Researcher: The target is a bacterial acetyltransferase: MKNNKDENYNYHEMKDYVFIGAYEGADCIGLAILTPVFNPCLFLYDLKVKCKMRGKGIGKQLIKASYQYAIANGYAGLYTVGQDNNLNACLFYLACGFEIGGLDTKIYENTKQSGKFDITFYMH

The starting nanobody, numbered sequentially along its chain, is: QVQLQESGGGLVQAGGSLRLSCAASGTNRPIREMGWYRQAPGKERELVASIDLLGITNYADSVKGRFTISRDNAKNTVYLQMNSLKPEDTAVYYCAVQLARAITDSDDFDYWGQGTQVTVSS

Folding the sequences together gives this model.
Amino acid sequence: MKNNKDENYNYHEMKDYVFIGAYEGADCIGLAILTPVFNPCLFLYDLKVKCKMRGKGIGKQLIKASYQYAIANGYAGLYTVGQDNNLNACLFYLACGFEIGGLDTKIYENTKQSGKFDITFYMH
Amino acid sequence: QVQLQESGGGLVQAGGSLRLSCAASGTNRPIREMGWYRQAPGKERELVASIDLLGITNYADSVKGRFTISRDNAKNTVYLQMNSLKPEDTAVYYCAVQLARAITDSDDFDYWGQGTQVTVSS
Repeated sequence: MKNNKDENYNYHEMKDYVFIGAYEGADCIGLAILTPVFNPCLFLYDLKVKCKMRGKGIGKQLIKASYQYAIANGYAGLYTVGQDNNLNACLFYLACGFEIGGLDTKIYENTKQSGKFDITFYMH
Repeated sequence: QVQLQESGGGLVQAGGSLRLSCAASGTNRPIREMGWYRQAPGKERELVASIDLLGITNYADSVKGRFTISRDNAKNTVYLQMNSLKPEDTAVYYCAVQLARAITDSDDFDYWGQGTQVTVSS
């Protein structure tokens, strides 16, 4: 996949989204994107870490910073969604301190993703 | 359940224009990707254009420069402006959306519309 992060990374003016960057000097090495939704928690929309920087706890640091932002701005915490077939993401969320808050076994019924389900993760 | 409602298809002469619309409803979760696919009789469904929540677009080579995808995030609606239409553009056009997940290992779209016919006559 071409890394479009550098070009898309310049979308700091997109309304309804909060961008939290991790930096090594002036170099942005990771990014969390958050958005308010109809939920007391702030939604973790996207989480990216440069390939060469993965496995060094940067994603966990971004989650921690995102949670602190959410609490400071009056949200009840963070929430995000993992799909059951992405075990690594689900384990990462648990390792970061998310807890499973729900399971939707019907969300993809009568779609091309039939048989898959969503897991709702919350950090309060 | 997410519901997709397509509109704007029809019959048009070659060189003409059409604008397709697709409204997504039934979810309060952000939609990461919205797109248009098309399928002509006897052919595989193919990507025409897609656009993410940040406005980054992707186009099939066959439509580049003629088609423009856009979205209105407040309305959860995606549009396809089709200009300089050719008979080869004749197909059923399908709207598709992918719900946002922060970490994903798939580009698969979650929900698909019923399709709208576009017919381009010579």

Modeller: All structures and outcomes here are a structural model's predictions, plausible but unverified by measurement.

Researcher: The binder's A102, in CDR3, touches target L44 and D46 and forms a backbone hydrogen bond with L47. What does A102→F do?

Modeller: It ranks worse than the start, and the model cannot place it reliably. A phenyl ring probably needs more room than this close backbone pairing allows.

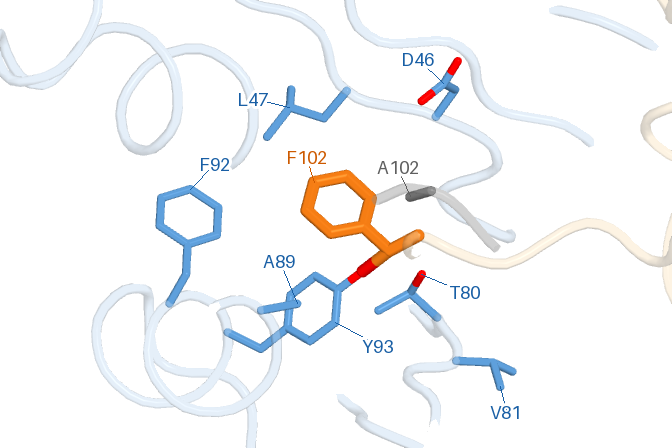
A102→F near target D46, L47 and Y93, with the old side chain gray, the new one orange and target residues blue. Here and below, any dashes link polar atoms that lie close in one sampled model; the discussion ignores those that don't recur across predictions.

Researcher: What about I56→N, at a CDR2 position with no lasting target contact?

Modeller: The ranking is essentially unchanged, so the start remains the running best. Asparagine finds no steady partner either, which may explain why the added polarity matters little.

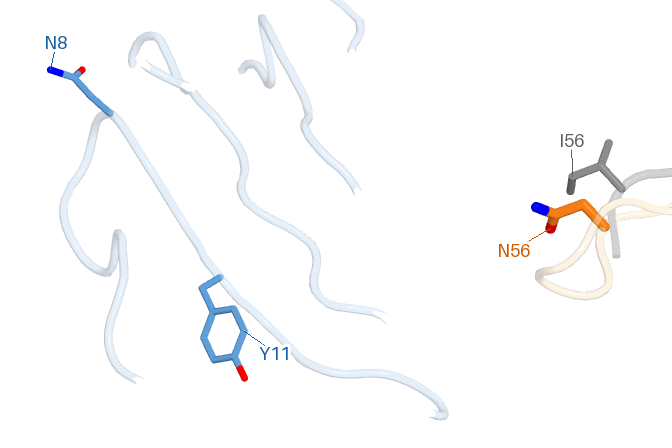
I56→N with target N8 and Y11.

Researcher: In CDR1, R29 lies against target F43 and V81 and forms a salt bridge with D118. How does R29→Y fare?

Modeller: It is predicted to bind more weakly. No dependable pose emerges, but tyrosine cannot supply the positive charge that pairs with target D118, a likely cost.

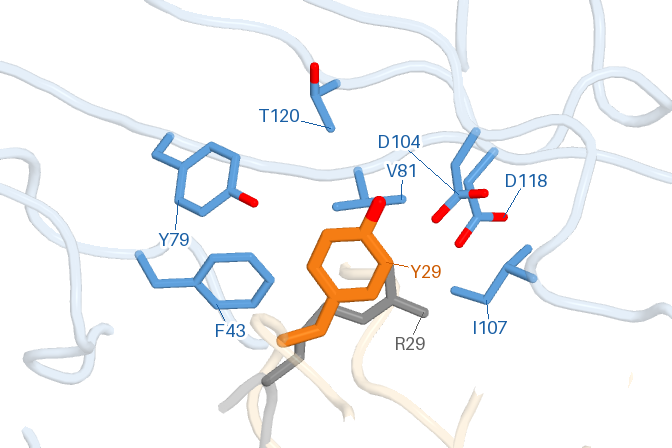
R29→Y with target F43, V81 and D118.

Researcher: L99→G/A102→K changes two CDR3 residues: the leucine touching target I107 and the alanine paired with target L47. What happens?

Modeller: This candidate ranks far worse and has no convincing placement. Lysine may crowd the alanine's site while glycine loosens the loop, though their effects cannot be separated.

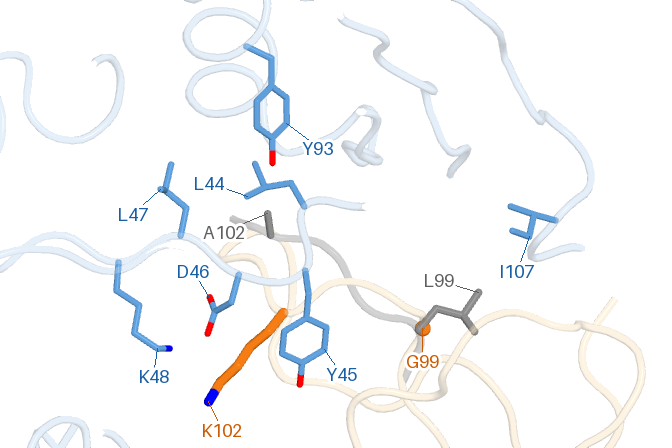
L99→G/A102→K overlaid on the earlier design's pose, with target D46, L47 and I107.

Researcher: And I56→N/Q98→K? Like I56, Q98 in CDR3 has no steady target contact.

Modeller: The pair ranks better and becomes the running best. Neither new residue engages the target consistently, although binder P30 gains contact with target Y45. Since I56→N alone changes little, K98 probably contributes, by itself or together with N56. The contacts do not show how.

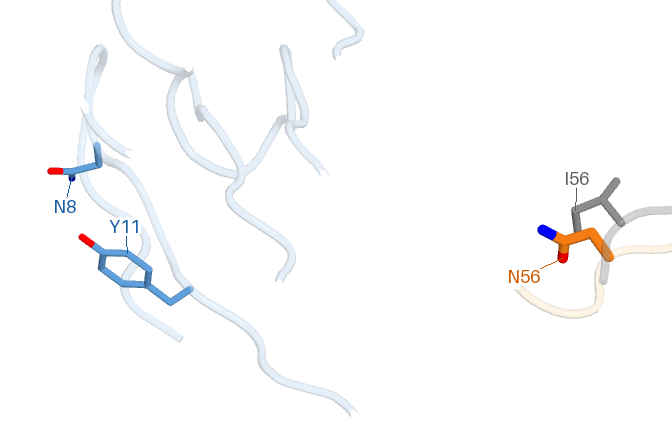
I56→N, one of the paired substitutions, with target N8 and Y11.

Researcher: A100 in CDR3 rests against target F43 and Y45. What comes of A100→G?

Modeller: A weaker binder is expected. Glycine only grazes target F43 and V81. Binder R101 gains contact with target V81, but binder P30 loses target Y45. The alanine methyl probably fills a small space against the two aromatic rings.

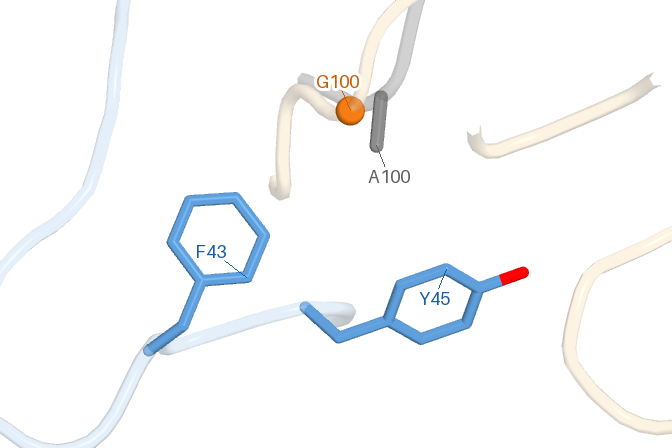
A100→G with target F43 and Y45.

Researcher: P30 in CDR1 touches target V37, F43 and Y45, while binder A102 adjoins target D46. How does P30→W/A102→E compare?

Modeller: It ranks far worse, with no trustworthy pose. Tryptophan may be too bulky, and glutamate would bring both bulk and negative charge beside target D46. Either could be responsible.

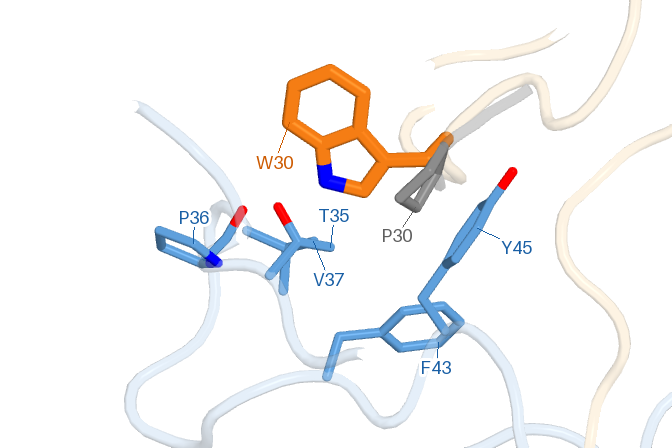
P30→W overlaid on the earlier design's pose, with target V37, F43 and Y45.

Researcher: What about A102→W alone, replacing the alanine beside target L44, D46 and L47?

Modeller: It is predicted to bind far more weakly. Its placement is uncertain, but as with phenylalanine, the likely problem is too little room for a ring.

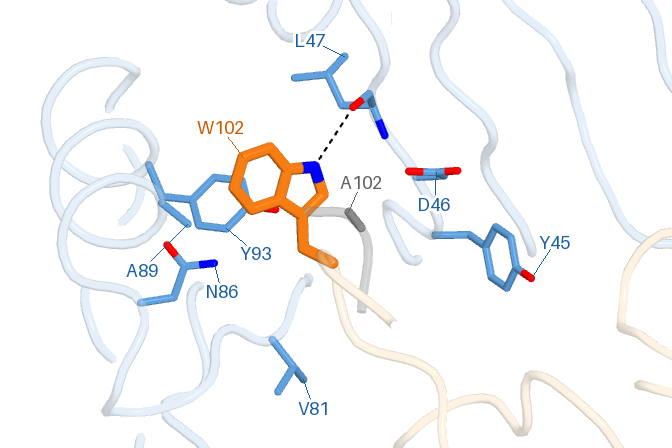
A102→W with target D46, L47 and Y93.

Researcher: E33 in CDR1 has no stable target partner. Does E33→I matter?

Modeller: It ranks about level and is not kept. Isoleucine also makes no steady contact. Binder P30 loses its contact with target Y45, apparently at little cost.

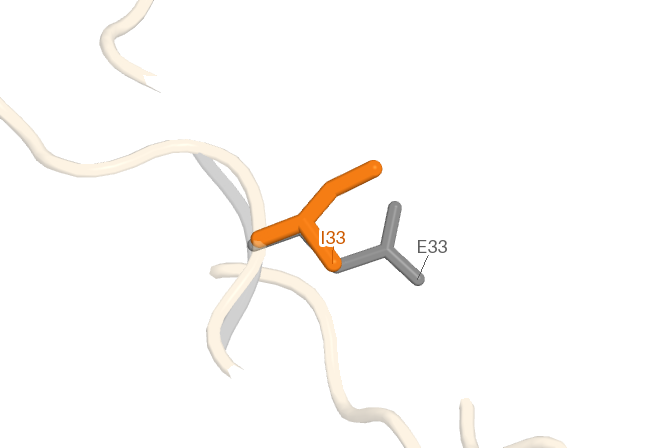
E33→I, with no target residue close enough to draw.

Researcher: L53 in CDR2 lies against target Y17 and Y45, and its backbone hydrogen-bonds to Y17. What does L53→S give?

Modeller: This candidate is predicted to bind more tightly and becomes the running best. Serine hydrogen-bonds to both target tyrosines. Tyrosine offers a hydroxyl as well as a ring, so a small polar partner may suit this spot better than a hydrophobic one.

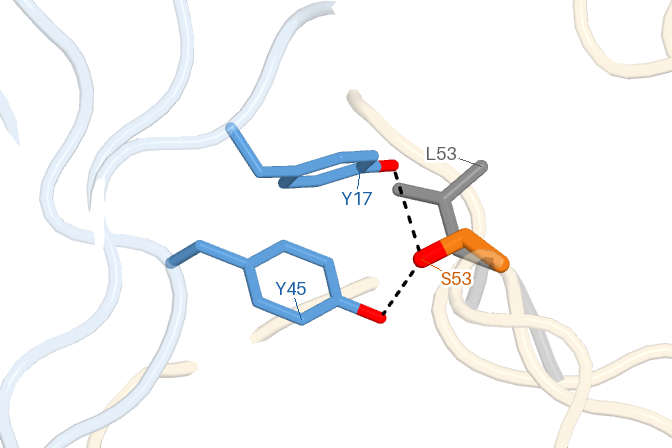
L53→S with target Y17 and Y45.

Researcher: In CDR3, D110 touches target Y108 and hydrogen-bonds to Q113. Binder Y111 touches target Y108 and T111 and hydrogen-bonds to the I107 backbone. What about D110→Y/Y111→N?

Modeller: It ranks worse. The new tyrosine merely brushes target Q113, and the asparagine scarcely reaches target I107 and T111. Contacts shift elsewhere too, with binder S53 losing its bond to target Y17. The missing hydrogen bonds probably matter, but neither substitution can be singled out.

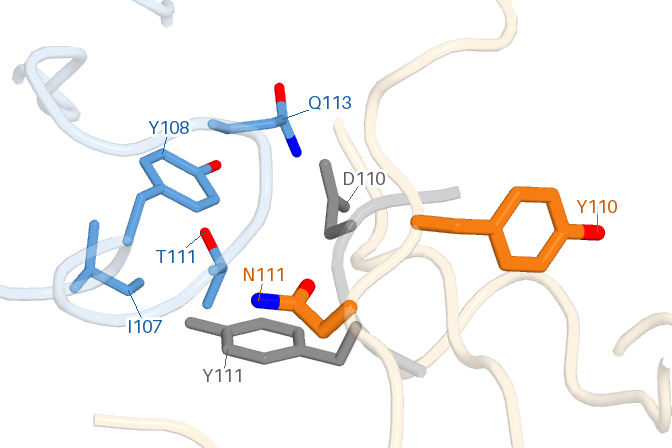
D110→Y/Y111→N with target I107, Y108, T111 and Q113.

Researcher: Binder L99 now only skims target I107 and Y108, while binder Y111 bonds to the I107 backbone. How does L99→D/Y111→F do?

Modeller: It is expected to be a weaker binder. Aspartate hardly contacts target I107. Phenylalanine sits against target I107 and T111 but lacks the hydroxyl for the hydrogen bond. That loss, or a charge beside hydrophobic I107, could explain the result.

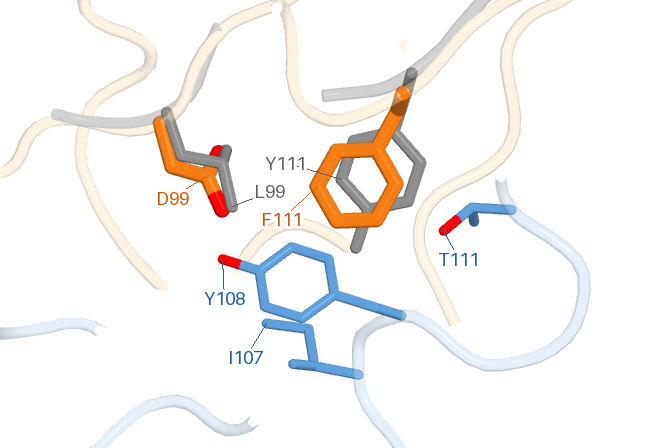
L99→D/Y111→F with target I107, Y108 and T111.

Researcher: N28 in CDR1 lightly touches target F38, and binder A100 meets target F43 and Y45. What follows from N28→L/A100→V?

Modeller: The candidate ranks worse. Leucine settles against target F38 and valine keeps both aromatic contacts, but binder L54 loses target F19 and binder I103 loses its backbone bond to target Y93. Either larger side chain might nudge the binder out of position.

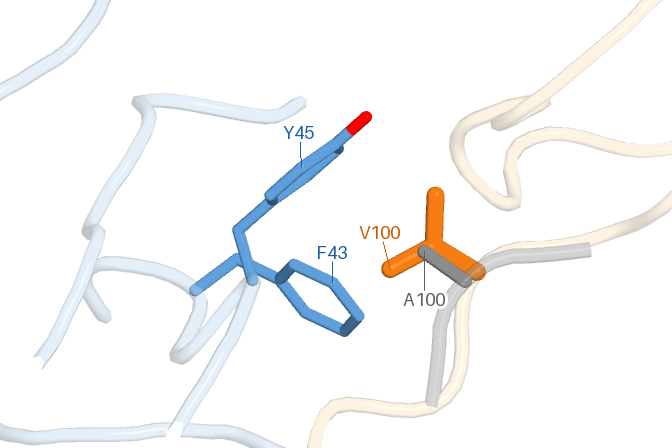
A100→V with target F43 and Y45.

Researcher: R32 in CDR1 lies along target Y45, bonds to its backbone and forms a salt bridge with D46. What does R32→D do?

Modeller: Binding is predicted to weaken. Aspartate still touches and hydrogen-bonds to target Y45, but the salt bridge is gone. The acidic target D46 probably favors a positive partner.

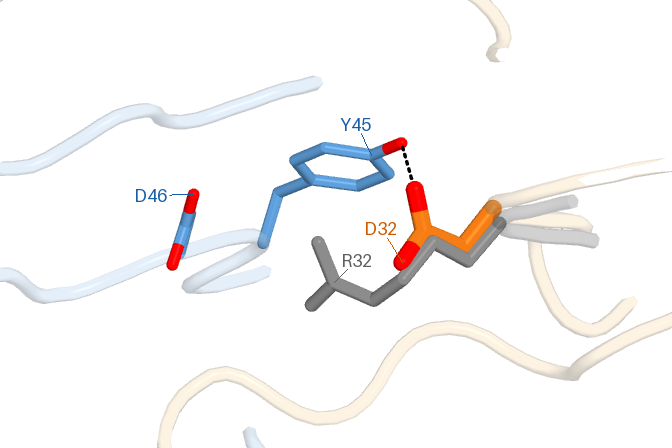
R32→D with target Y45 and D46.

Researcher: And P30→V, replacing the proline against target V37, F43 and Y45?

Modeller: It is expected to be a stronger binder and becomes the running best. Valine retains target F43 and Y45, and binder L99 makes fuller contact with target I107. A compact hydrophobic residue without proline's backbone constraint may let the loops settle better.

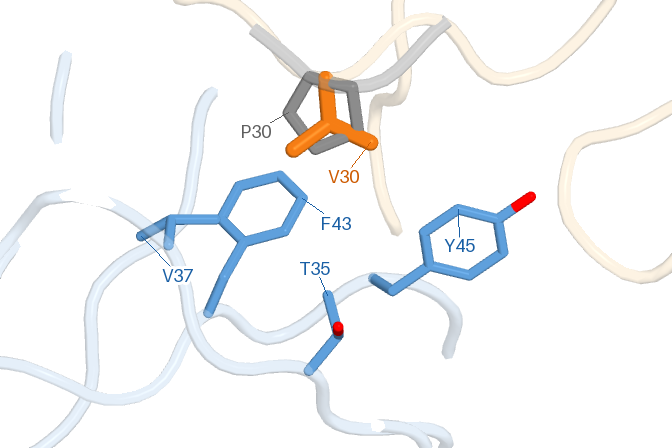
P30→V with target V37, F43 and Y45.

Researcher: Binder S53 hydrogen-bonds to target Y17 and Y45, and binder Y111 to the backbone of target I107. What about S53→I/Y111→W?

Modeller: That ranks worse. Isoleucine touches both target tyrosines and tryptophan touches target I107 and T111, but neither preserves the hydrogen bonds. Binder L99 also loses target I107. Nonpolar contact seems a poor replacement at one or both sites.

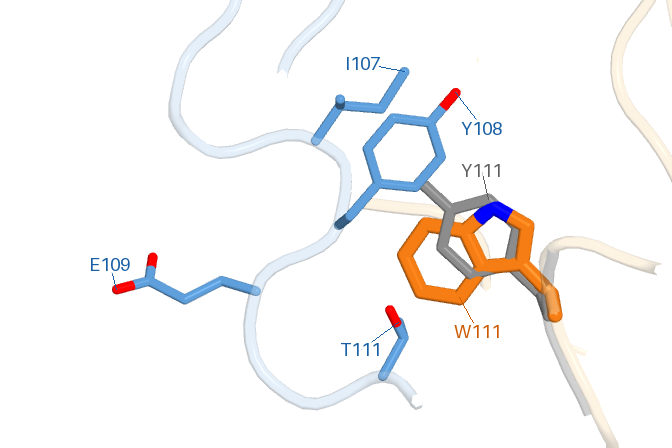
Y111→W with target I107, Y108 and T111.

Researcher: A102→S adds a hydroxyl to the alanine that touches target L44 and D46 and pairs with L47. What is the effect?

Modeller: It is predicted to bind more weakly. Serine keeps the bond to target L47 and adds others to T80, V81 and Y93, yet neighboring binder I103 loses contact with target L47 and F92. The extra bonds apparently fail to repay the disturbed hydrophobic fit.

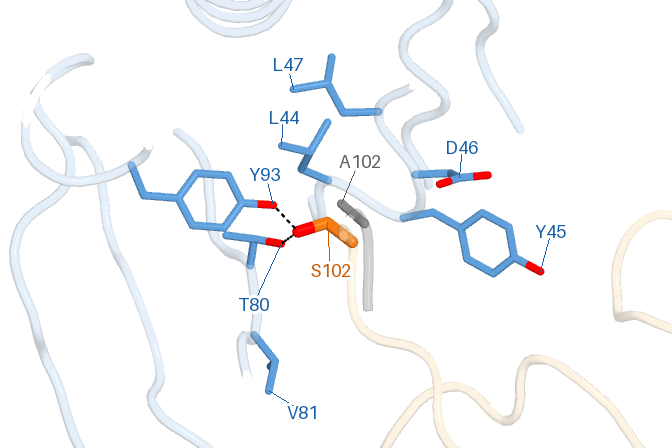
A102→S with target L47, T80, V81 and Y93.

Researcher: D107 in CDR3 makes no persistent target contact. How does D107→T rank?

Modeller: About the same, and it is not carried forward. Threonine likewise has no steady partner, suggesting this side chain contributes little to the interface.

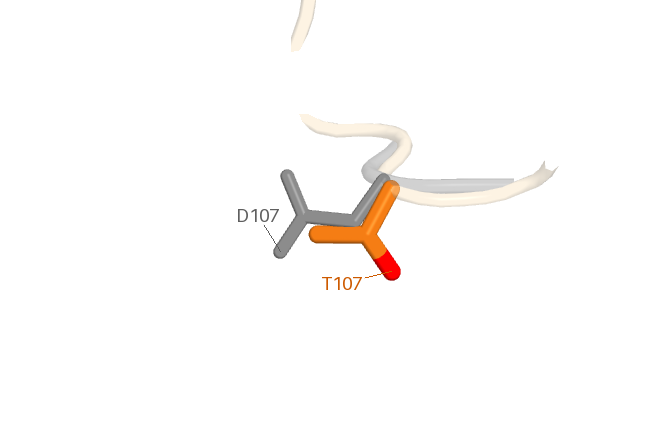
D107→T, with no target residue close enough to draw.

Researcher: Which candidate is best overall?

Modeller: The one carrying P30→V/L53→S/I56→N/Q98→K. It ranks far better than the start, with moderate confidence in its predicted interface: QVQLQESGGGLVQAGGSLRLSCAASGTNRVIREMGWYRQAPGKERELVASIDSLGNTNYADSVKGRFTISRDNAKNTVYLQMNSLKPEDTAVYYCAVKLARAITDSDDFDYWGQGTQVTVSS

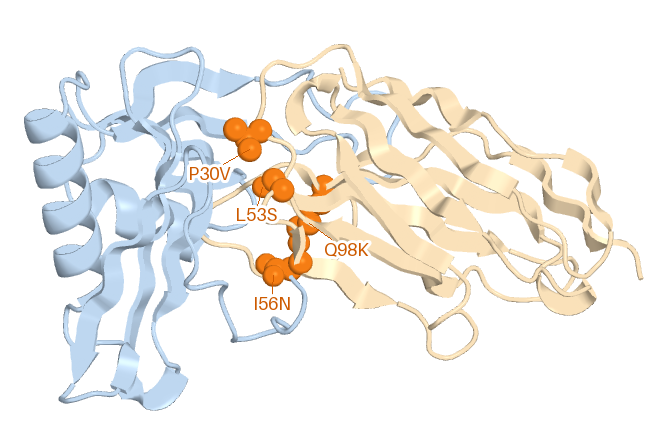
The final complex, with the target pale blue, the binder pale orange and the side chains that differ from the start as orange spheres.

Researcher: What does this target want from a binder?

Modeller: The predictions favor compact nonpolar residues, V30 and A100, against target F43 and Y45. They favor alanine at binder position 102, pairing with the backbone of target L47 while binder I103 nestles against target L47, A89, F92 and Y93.

Around that core, they favor arginines at binder positions 29 and 32 for target D118 and D46, and a small hydroxyl side chain at 53 for target Y17 and Y45. Binder D110 and Y111 appear worth keeping for their hydrogen bonds, though that evidence comes from paired substitutions. The binder's N56/K98 pair is favored without a clear structural reason.

The changes to avoid in the binder are anything larger than alanine at 102, glycine at 100 and the loss of either salt bridge. Added hydrogen bonds appear useful only when the neighboring hydrophobic contacts survive.